The binder covered a stretch of β-sheet on a MaoC-like domain-containing protein, along with the edge of a neighbouring loop. This surface mixed exposed hydrophobic side chains with charged ones, including a row of three basic residues along one strand.

Target sequence: MSTSEITPGYTIPSFVVDPVDGEHIRQIALILDDPNPIHFDLHAVAAAGMGDREINQGGSTMAYIIDMITSWAGTRSALQRIKCRFRDNVRAGDVVTAGGTVLEVTGGGDNRRALCEVWVDRGDGTRVIDGTVVVAIPEE

The binder was an antibody Fv, made of the variable domains of a heavy chain (HC) and a light chain (LC).

Starting design: VH: QVQLVQSGAEVKKPGASVKVSCKAFGYTFTEYMLHWVRQAPGQGLEWVGWIIPSNGITRYAQKFQGRVTMTRDTSISTAYMELSRLRSDDTAVYYCARNEIWLLDDYLDYWGQGTMVTVSS VL: DIQMTQSPSSVSASVGDRVTIACQASQSVDEYLNWYQQRPGKAPQLLIYKASTLASGVPSRFSGSGSGTDFTLTINSLQPEDFATYYCQQDWTLDWTFGGGTKLEIK

Residues are numbered sequentially along each chain, not by an antibody scheme. All the structures and binding outcomes here came from computation, and none was measured.

At the start, CDR-H2 lay against target Leu103 and Glu104, CDR-H3 stretched from target Thr106 to Lys83, and the LC met target Lys83 and Glu117. Each step made one or more changes to the reference, meaning the best design so far, and ranked the variant against it.

## Step 1: HC 52, 57 and 104

The HC I52R/I57M/L104Y changes severely compromised predicted affinity for the target and were dropped. In the reference, HC Ile52 and Ile57 both rested on target Leu103, with Ile52 also meeting Glu104, while HC Leu104 lay against target Arg81 and Val134. The variant could not be placed reliably, so its contacts were unknown. Arginine brought charge to a nonpolar contact, methionine added flexibility and tyrosine added bulk, and any of them could have been responsible.

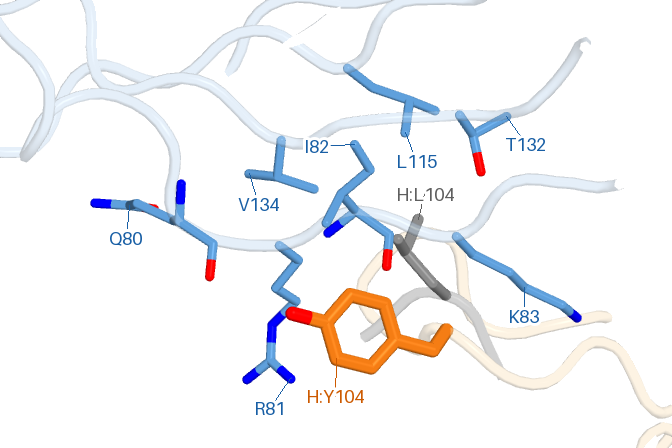
HC L104Y laid onto the reference pose near target Arg81, Lys83 and Val134, with the old side chain gray, the new one orange and target residues blue. Each close-up shows one of several predicted models, with close polar atoms joined by dashes; the text goes by what most predictions agree on, which may be fewer bonds.

## Step 2: HC 52

Following HC I52V alone, computed affinity decreased sharply, and the reference stood. Valine keeps the branched, nonpolar character of isoleucine but is one carbon smaller. Even this trim left no dependable binding pose, which suggested that the full isoleucine side chain was needed to cover target Leu103 and the aliphatic stem of Glu104.

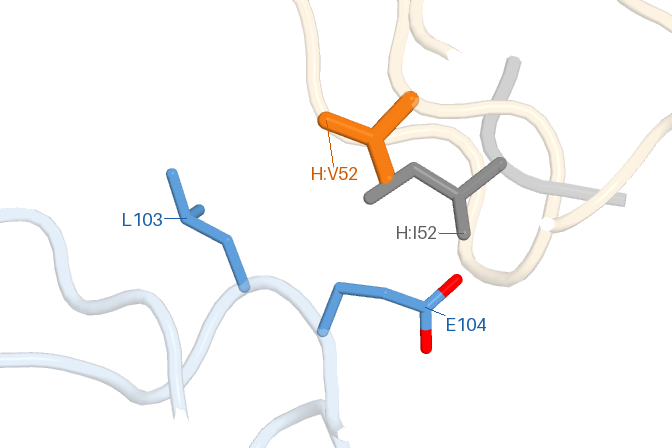
HC I52V beside target Leu103 and Glu104.

## Step 3: HC 54 and 102, LC 93

Here is what HC S54P/W102S with LC T93N did: it greatly lowered predicted affinity, and the variant was set aside. HC Ser54 had donated a hydrogen bond to target Glu104, which proline cannot do. HC Trp102 had spanned two target strands, Glu104 to Thr106 and Arg113 to Leu115, far more surface than serine can cover. LC Thr93 had only grazed target Arg85. The HC changes therefore seemed the likelier causes, though no trustworthy pose emerged to support this.

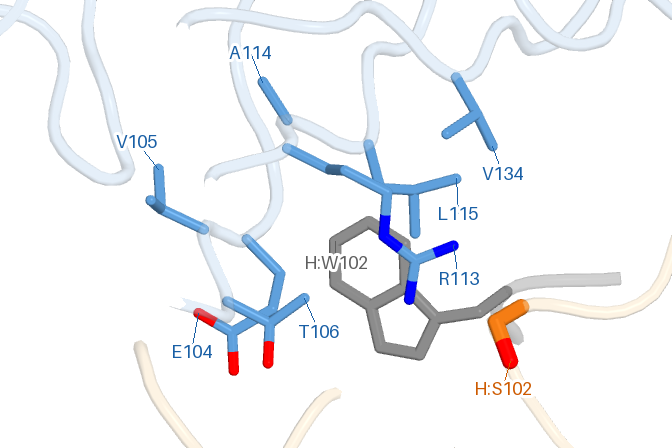
HC W102S laid onto the reference pose near target Glu104, Thr106, Arg113 and Leu115.

## Step 4: HC 57 and 103, LC 32

Within the binder, HC I57L/L103W with LC Y32W steeply decreased modelled affinity, so none was kept. Leucine moved the branch point of the side chain lying on target Leu103. The tryptophans added bulk where HC Leu103 had brushed target Arg81 and where LC Tyr32 had leaned on target Lys83. Crowding was a plausible cause, but the complex was too uncertain to show it.

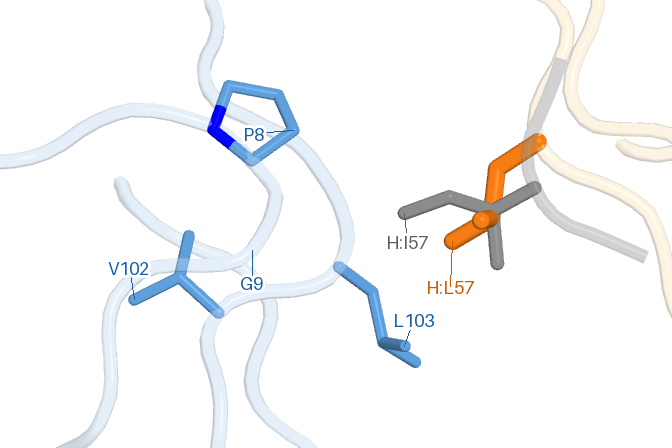
HC I57L near target Pro8, Val102 and Leu103.

## Step 5: HC 55

HC N55I was predicted to render the binder much less potent at binding than the reference, and was discarded. HC Asn55 had touched target Pro8 while hydrogen bonding to the backbone of target Leu103. Isoleucine is similar in size but has no polar group to offer an exposed backbone. The variant found no convincing pose, and the loss of that bond was a likely reason.

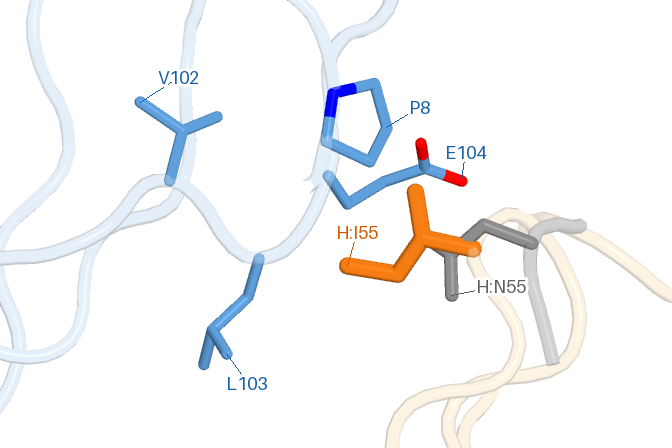
HC N55I laid onto the reference pose near target Pro8, Leu103 and Glu104.

## Step 6: HC 102

For the HC W102F variant, binding was expected to be stronger, and it became the reference. Phenylalanine kept all of tryptophan's partners on the two target strands, reached Val134 as well, and made a hydrogen bond from its backbone to target Arg113. The smaller ring probably settled more closely into this patch. The gain came even though HC Arg59 now sat near the like charge of target Arg85.

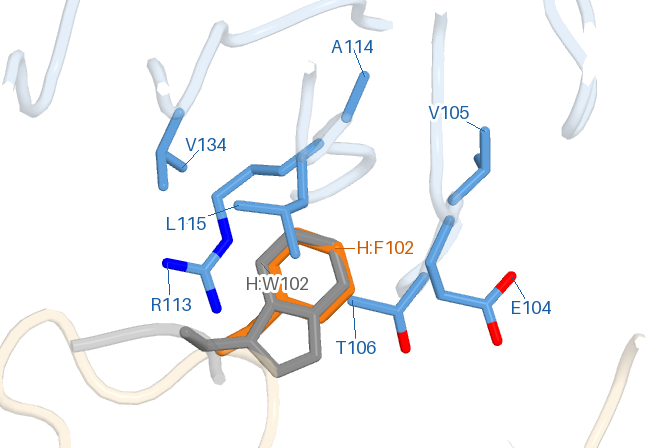
HC W102F among target Glu104, Thr106, Arg113, Leu115 and Val134.

## Step 7: HC 52, LC 94 and 95

HC I52V with LC L94I/D95N badly compromised computed affinity, leaving the reference in place. LC Leu94 had nestled against target Leu103, Glu117 and Thr132, and LC Asp95 had formed a salt bridge with target Arg85, which neutral asparagine cannot reproduce. No reliable pose was obtained. Because HC I52V had been very costly alone, this step said little about either LC change.

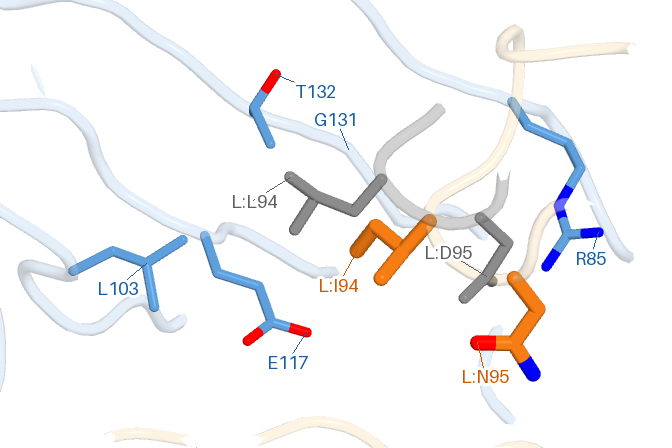
LC L94I/D95N near target Arg85, Leu103, Glu117 and Thr132.

## Step 8: LC 92

Following LC W92E, predicted affinity decreased, and the change was not retained. LC Trp92 had covered target Lys83 and Cys84 and hydrogen bonded to the Cys84 backbone. Glutamate instead lay against target Arg85 and bonded to its backbone, forming no salt bridge despite the basic surroundings. Backbone hydrogen bonds from HC Phe102 to target Arg113 and from HC Leu104 to target Arg81 also disappeared. Nonpolar cover seemed to matter more here than complementary charge.

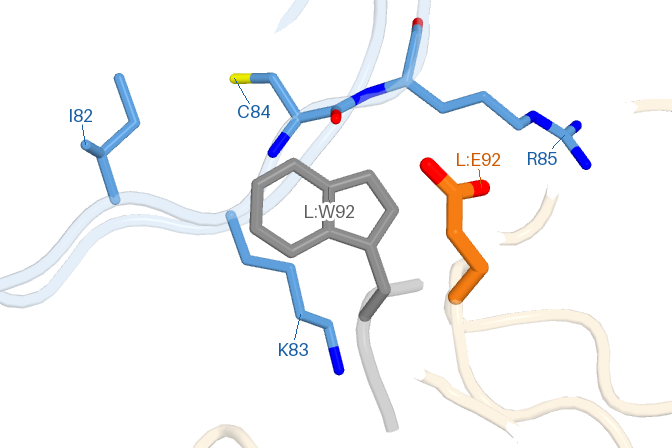
LC W92E beside target Lys83, Cys84 and Arg85.

## Step 9: HC 33, 103 and 106

Here is what HC M33F/L103G/D106N did: it raised modelled affinity, giving a new reference. HC Phe33, like the methionine, only skimmed target Leu115. HC Gly103 made a backbone hydrogen bond to target Arg81, perhaps because glycine let the loop bend more freely. Against that, HC Asn106 gave up the salt bridges to target Arg81 and Lys83, HC Phe102 lost its bond to target Arg113, and HC Leu104 left target Val134. HC Arg59 was no longer close to target Arg85, but on balance the contacts did not clearly explain the gain.

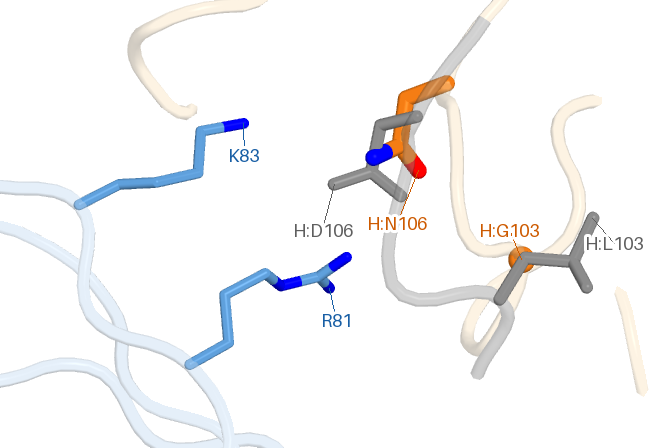
HC L103G/D106N beside target Arg81 and Lys83.

## Step 10: HC 106, LC 33 and 92

Within the binder, HC N106D with LC L33V/W92L increased predicted affinity, and all three changes passed into the reference. The restored HC Asp106 again formed salt bridges with target Arg81 and Lys83. LC Leu92 kept nonpolar contact with target Lys83 and Cys84 and extended it to Arg85, while LC 33 had no consistent target contact before or after. Elsewhere, HC Asn55 gained a hydrogen bond to target Glu104, and HC Gly103 and Leu104 lost their backbone bonds to target Arg81. Both the charge pairing and the leucine may have helped, but their shares could not be separated.

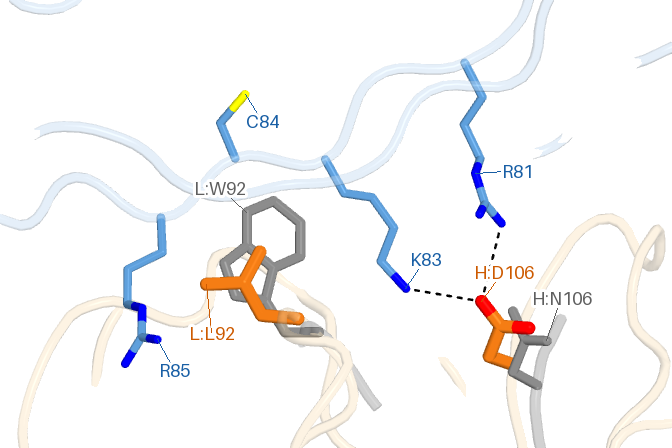
LC W92L and HC N106D along target Arg81, Lys83, Cys84 and Arg85.

## Step 11: HC 100 and 104, LC 32

HC E100L/L104E with LC Y32D was predicted to leave the binder about equally potent at binding, so the reference was unchanged. HC 100 made no lasting contact as either residue, and HC 104 only grazed target Arg81, even as glutamate. LC Asp32 kept just a trace of tyrosine's contact with target Lys83. Neither new acid formed a salt bridge. These positions may have been tolerant, or gains and losses may have cancelled.

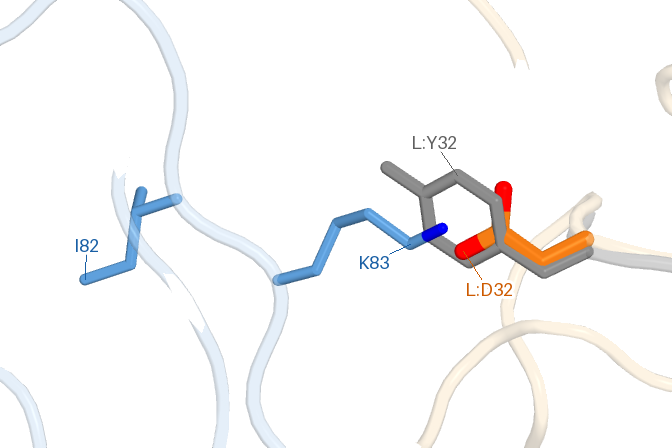
LC Y32D beside target Ile82 and Lys83.

## Step 12: HC 33 and 103, LC 92

For HC F33Y/G103L with LC L92W, binding was expected to be far weaker than the reference's, and the variant was dropped. HC Phe33 had by now settled against target Leu115, which the more polar tyrosine scarcely reached. LC Trp92 lacked leucine's contact with target Arg85, and LC Ile2 and Gln27 lost that residue too. HC Asn55 also lost its bond to target Glu104. HC Leu103 and Leu104 engaged target Arg81 more closely, but apparently not enough to compensate.

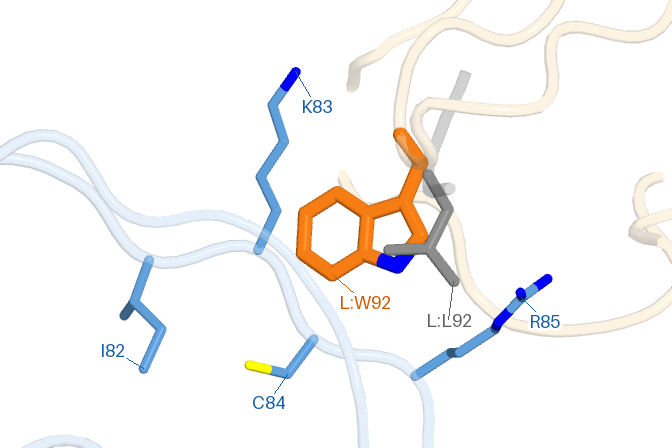
LC L92W beside target Lys83, Cys84 and Arg85.

## Step 13: HC 54

The HC S54T change largely spared computed affinity but did not displace the reference. Threonine kept serine's hydrogen bond to target Glu104. Both offer a hydroxyl to the carboxylate, and the extra methyl group seemed neither to help nor to intrude.

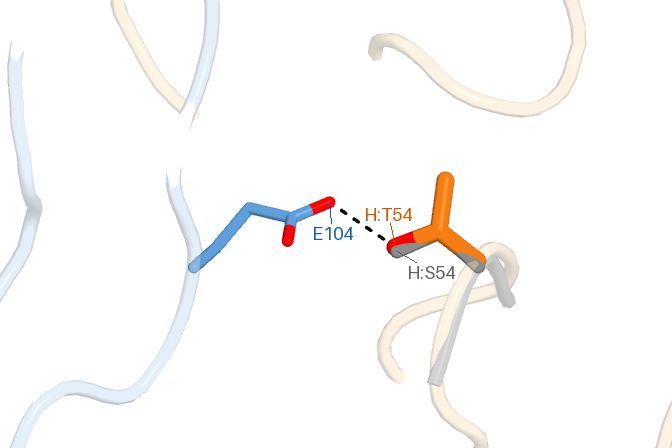
HC S54T beside target Glu104.

## Step 14: HC 52 and 102, LC 92

Following HC I52K/F102M with LC L92V, predicted affinity fell steeply, and the reference stayed. Lysine put a charge where HC Ile52 had covered target Leu103. Methionine replaced the flat ring that had bridged the target strands, and valine shortened the side chain lying along target Lys83 to Arg85. Each could have weakened packing, but the variant had no credible pose to inspect.

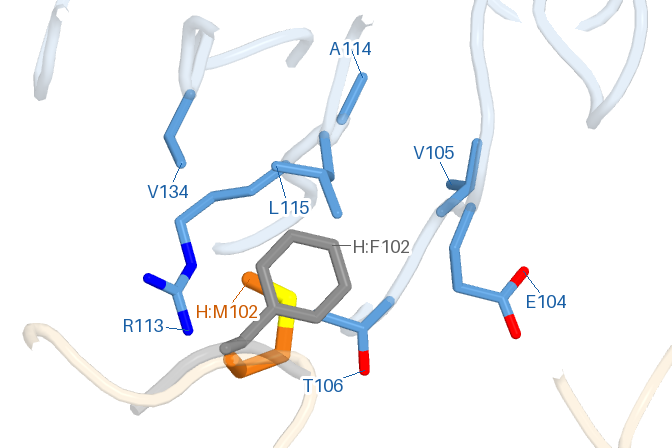
HC F102M laid onto the reference pose near target Glu104, Arg113, Leu115 and Val134.

## Step 15: HC 101, 102 and 104

Here is what HC I101S/F102W/L104S did: it lowered modelled affinity and was not carried forward. HC Ser101 lost isoleucine's contact with target Glu104, and HC Trp102 again missed target Val134, consistent with step 6. HC Ser104 gained a backbone hydrogen bond to target Arg81, which seemingly did not repay the lost packing.

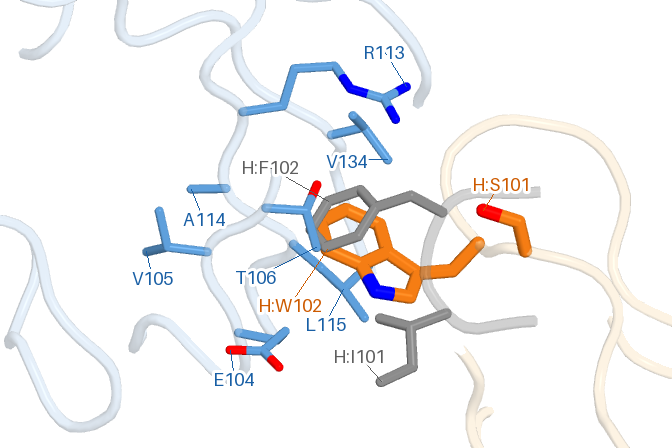
HC I101S/F102W near target Glu104, Arg113, Leu115 and Val134.

## Step 16: HC 55 and 101, LC 32

Within the binder, HC N55V/I101R with LC Y32S greatly decreased predicted affinity, and the reference held. HC Val55 still touched target Pro8 but lost asparagine's hydrogen bonds to target Leu103 and Glu104, in line with the reading of step 5. HC Arg101 made no steady contact with target Glu104 despite its opposite charge, and LC Ser32 hardly reached target Lys83. The loosening spread, as HC Phe102 lost target Val105 and Val134, and LC Leu94 lost target Leu103.

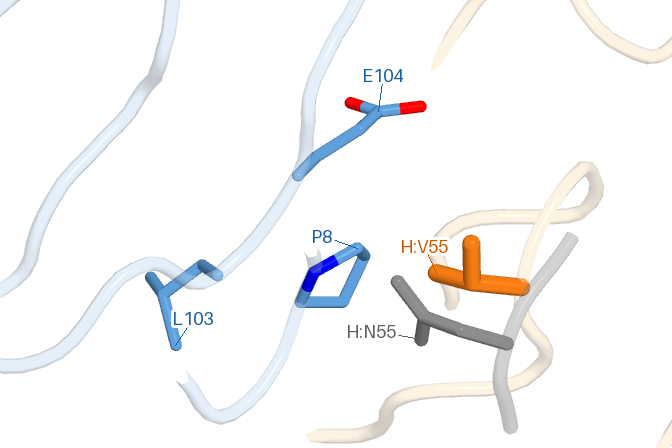
HC N55V beside target Pro8, Leu103 and Glu104.

## The resulting design

The best design overall came from step 10 and differed from the start by HC M33F/W102F/L103G and LC L33V/W92L. It was predicted to bind far better than the start, with a confidently modelled interface.

Final design: VH: QVQLVQSGAEVKKPGASVKVSCKAFGYTFTEYFLHWVRQAPGQGLEWVGWIIPSNGITRYAQKFQGRVTMTRDTSISTAYMELSRLRSDDTAVYYCARNEIFGLDDYLDYWGQGTMVTVSS VL: DIQMTQSPSSVSASVGDRVTIACQASQSVDEYVNWYQQRPGKAPQLLIYKASTLASGVPSRFSGSGSGTDFTLTINSLQPEDFATYYCQQDLTLDWTFGGGTKLEIK

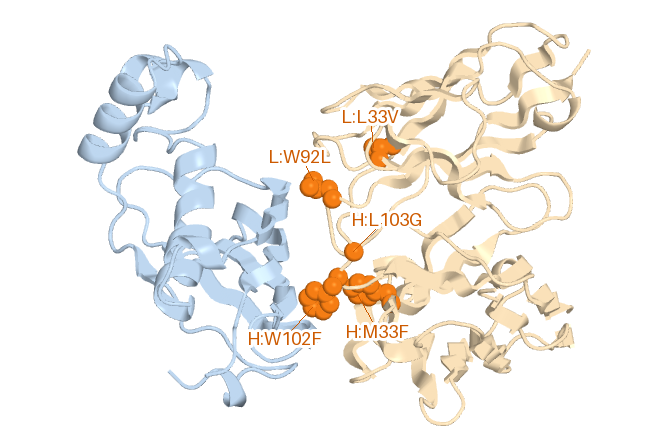
The whole final complex, with the target pale blue, the binder pale orange and the side chains that differ from the start as orange spheres.

The predictions favored close nonpolar packing on the sheet. The clearest cases, each tested alone, were phenylalanine at HC 102, reaching from target Glu104 to Val134, and isoleucine at HC 52 on target Leu103 and Glu104. HC Phe33, Ile57 and Ile101 and LC Leu94 extended this cover, although they were only varied in combinations, as was the flexible HC Gly103. Beside them, the predictions favored hydrogen-bonding side chains: asparagine at HC 55, and serine or threonine at HC 54.

Along the target's basic strand, the favored design paired HC Asp106 with Arg81 and Lys83, paired LC Asp91 with Lys83, and laid LC Leu92 across Lys83 to Arg85. HC Arg59 added a salt bridge to target Glu117. The predictions argued against shortening HC Ile52, making HC 55 nonpolar, enlarging HC Phe102 to tryptophan, or trading nonpolar contact at LC 92 for a charge merely because an opposite charge lay nearby.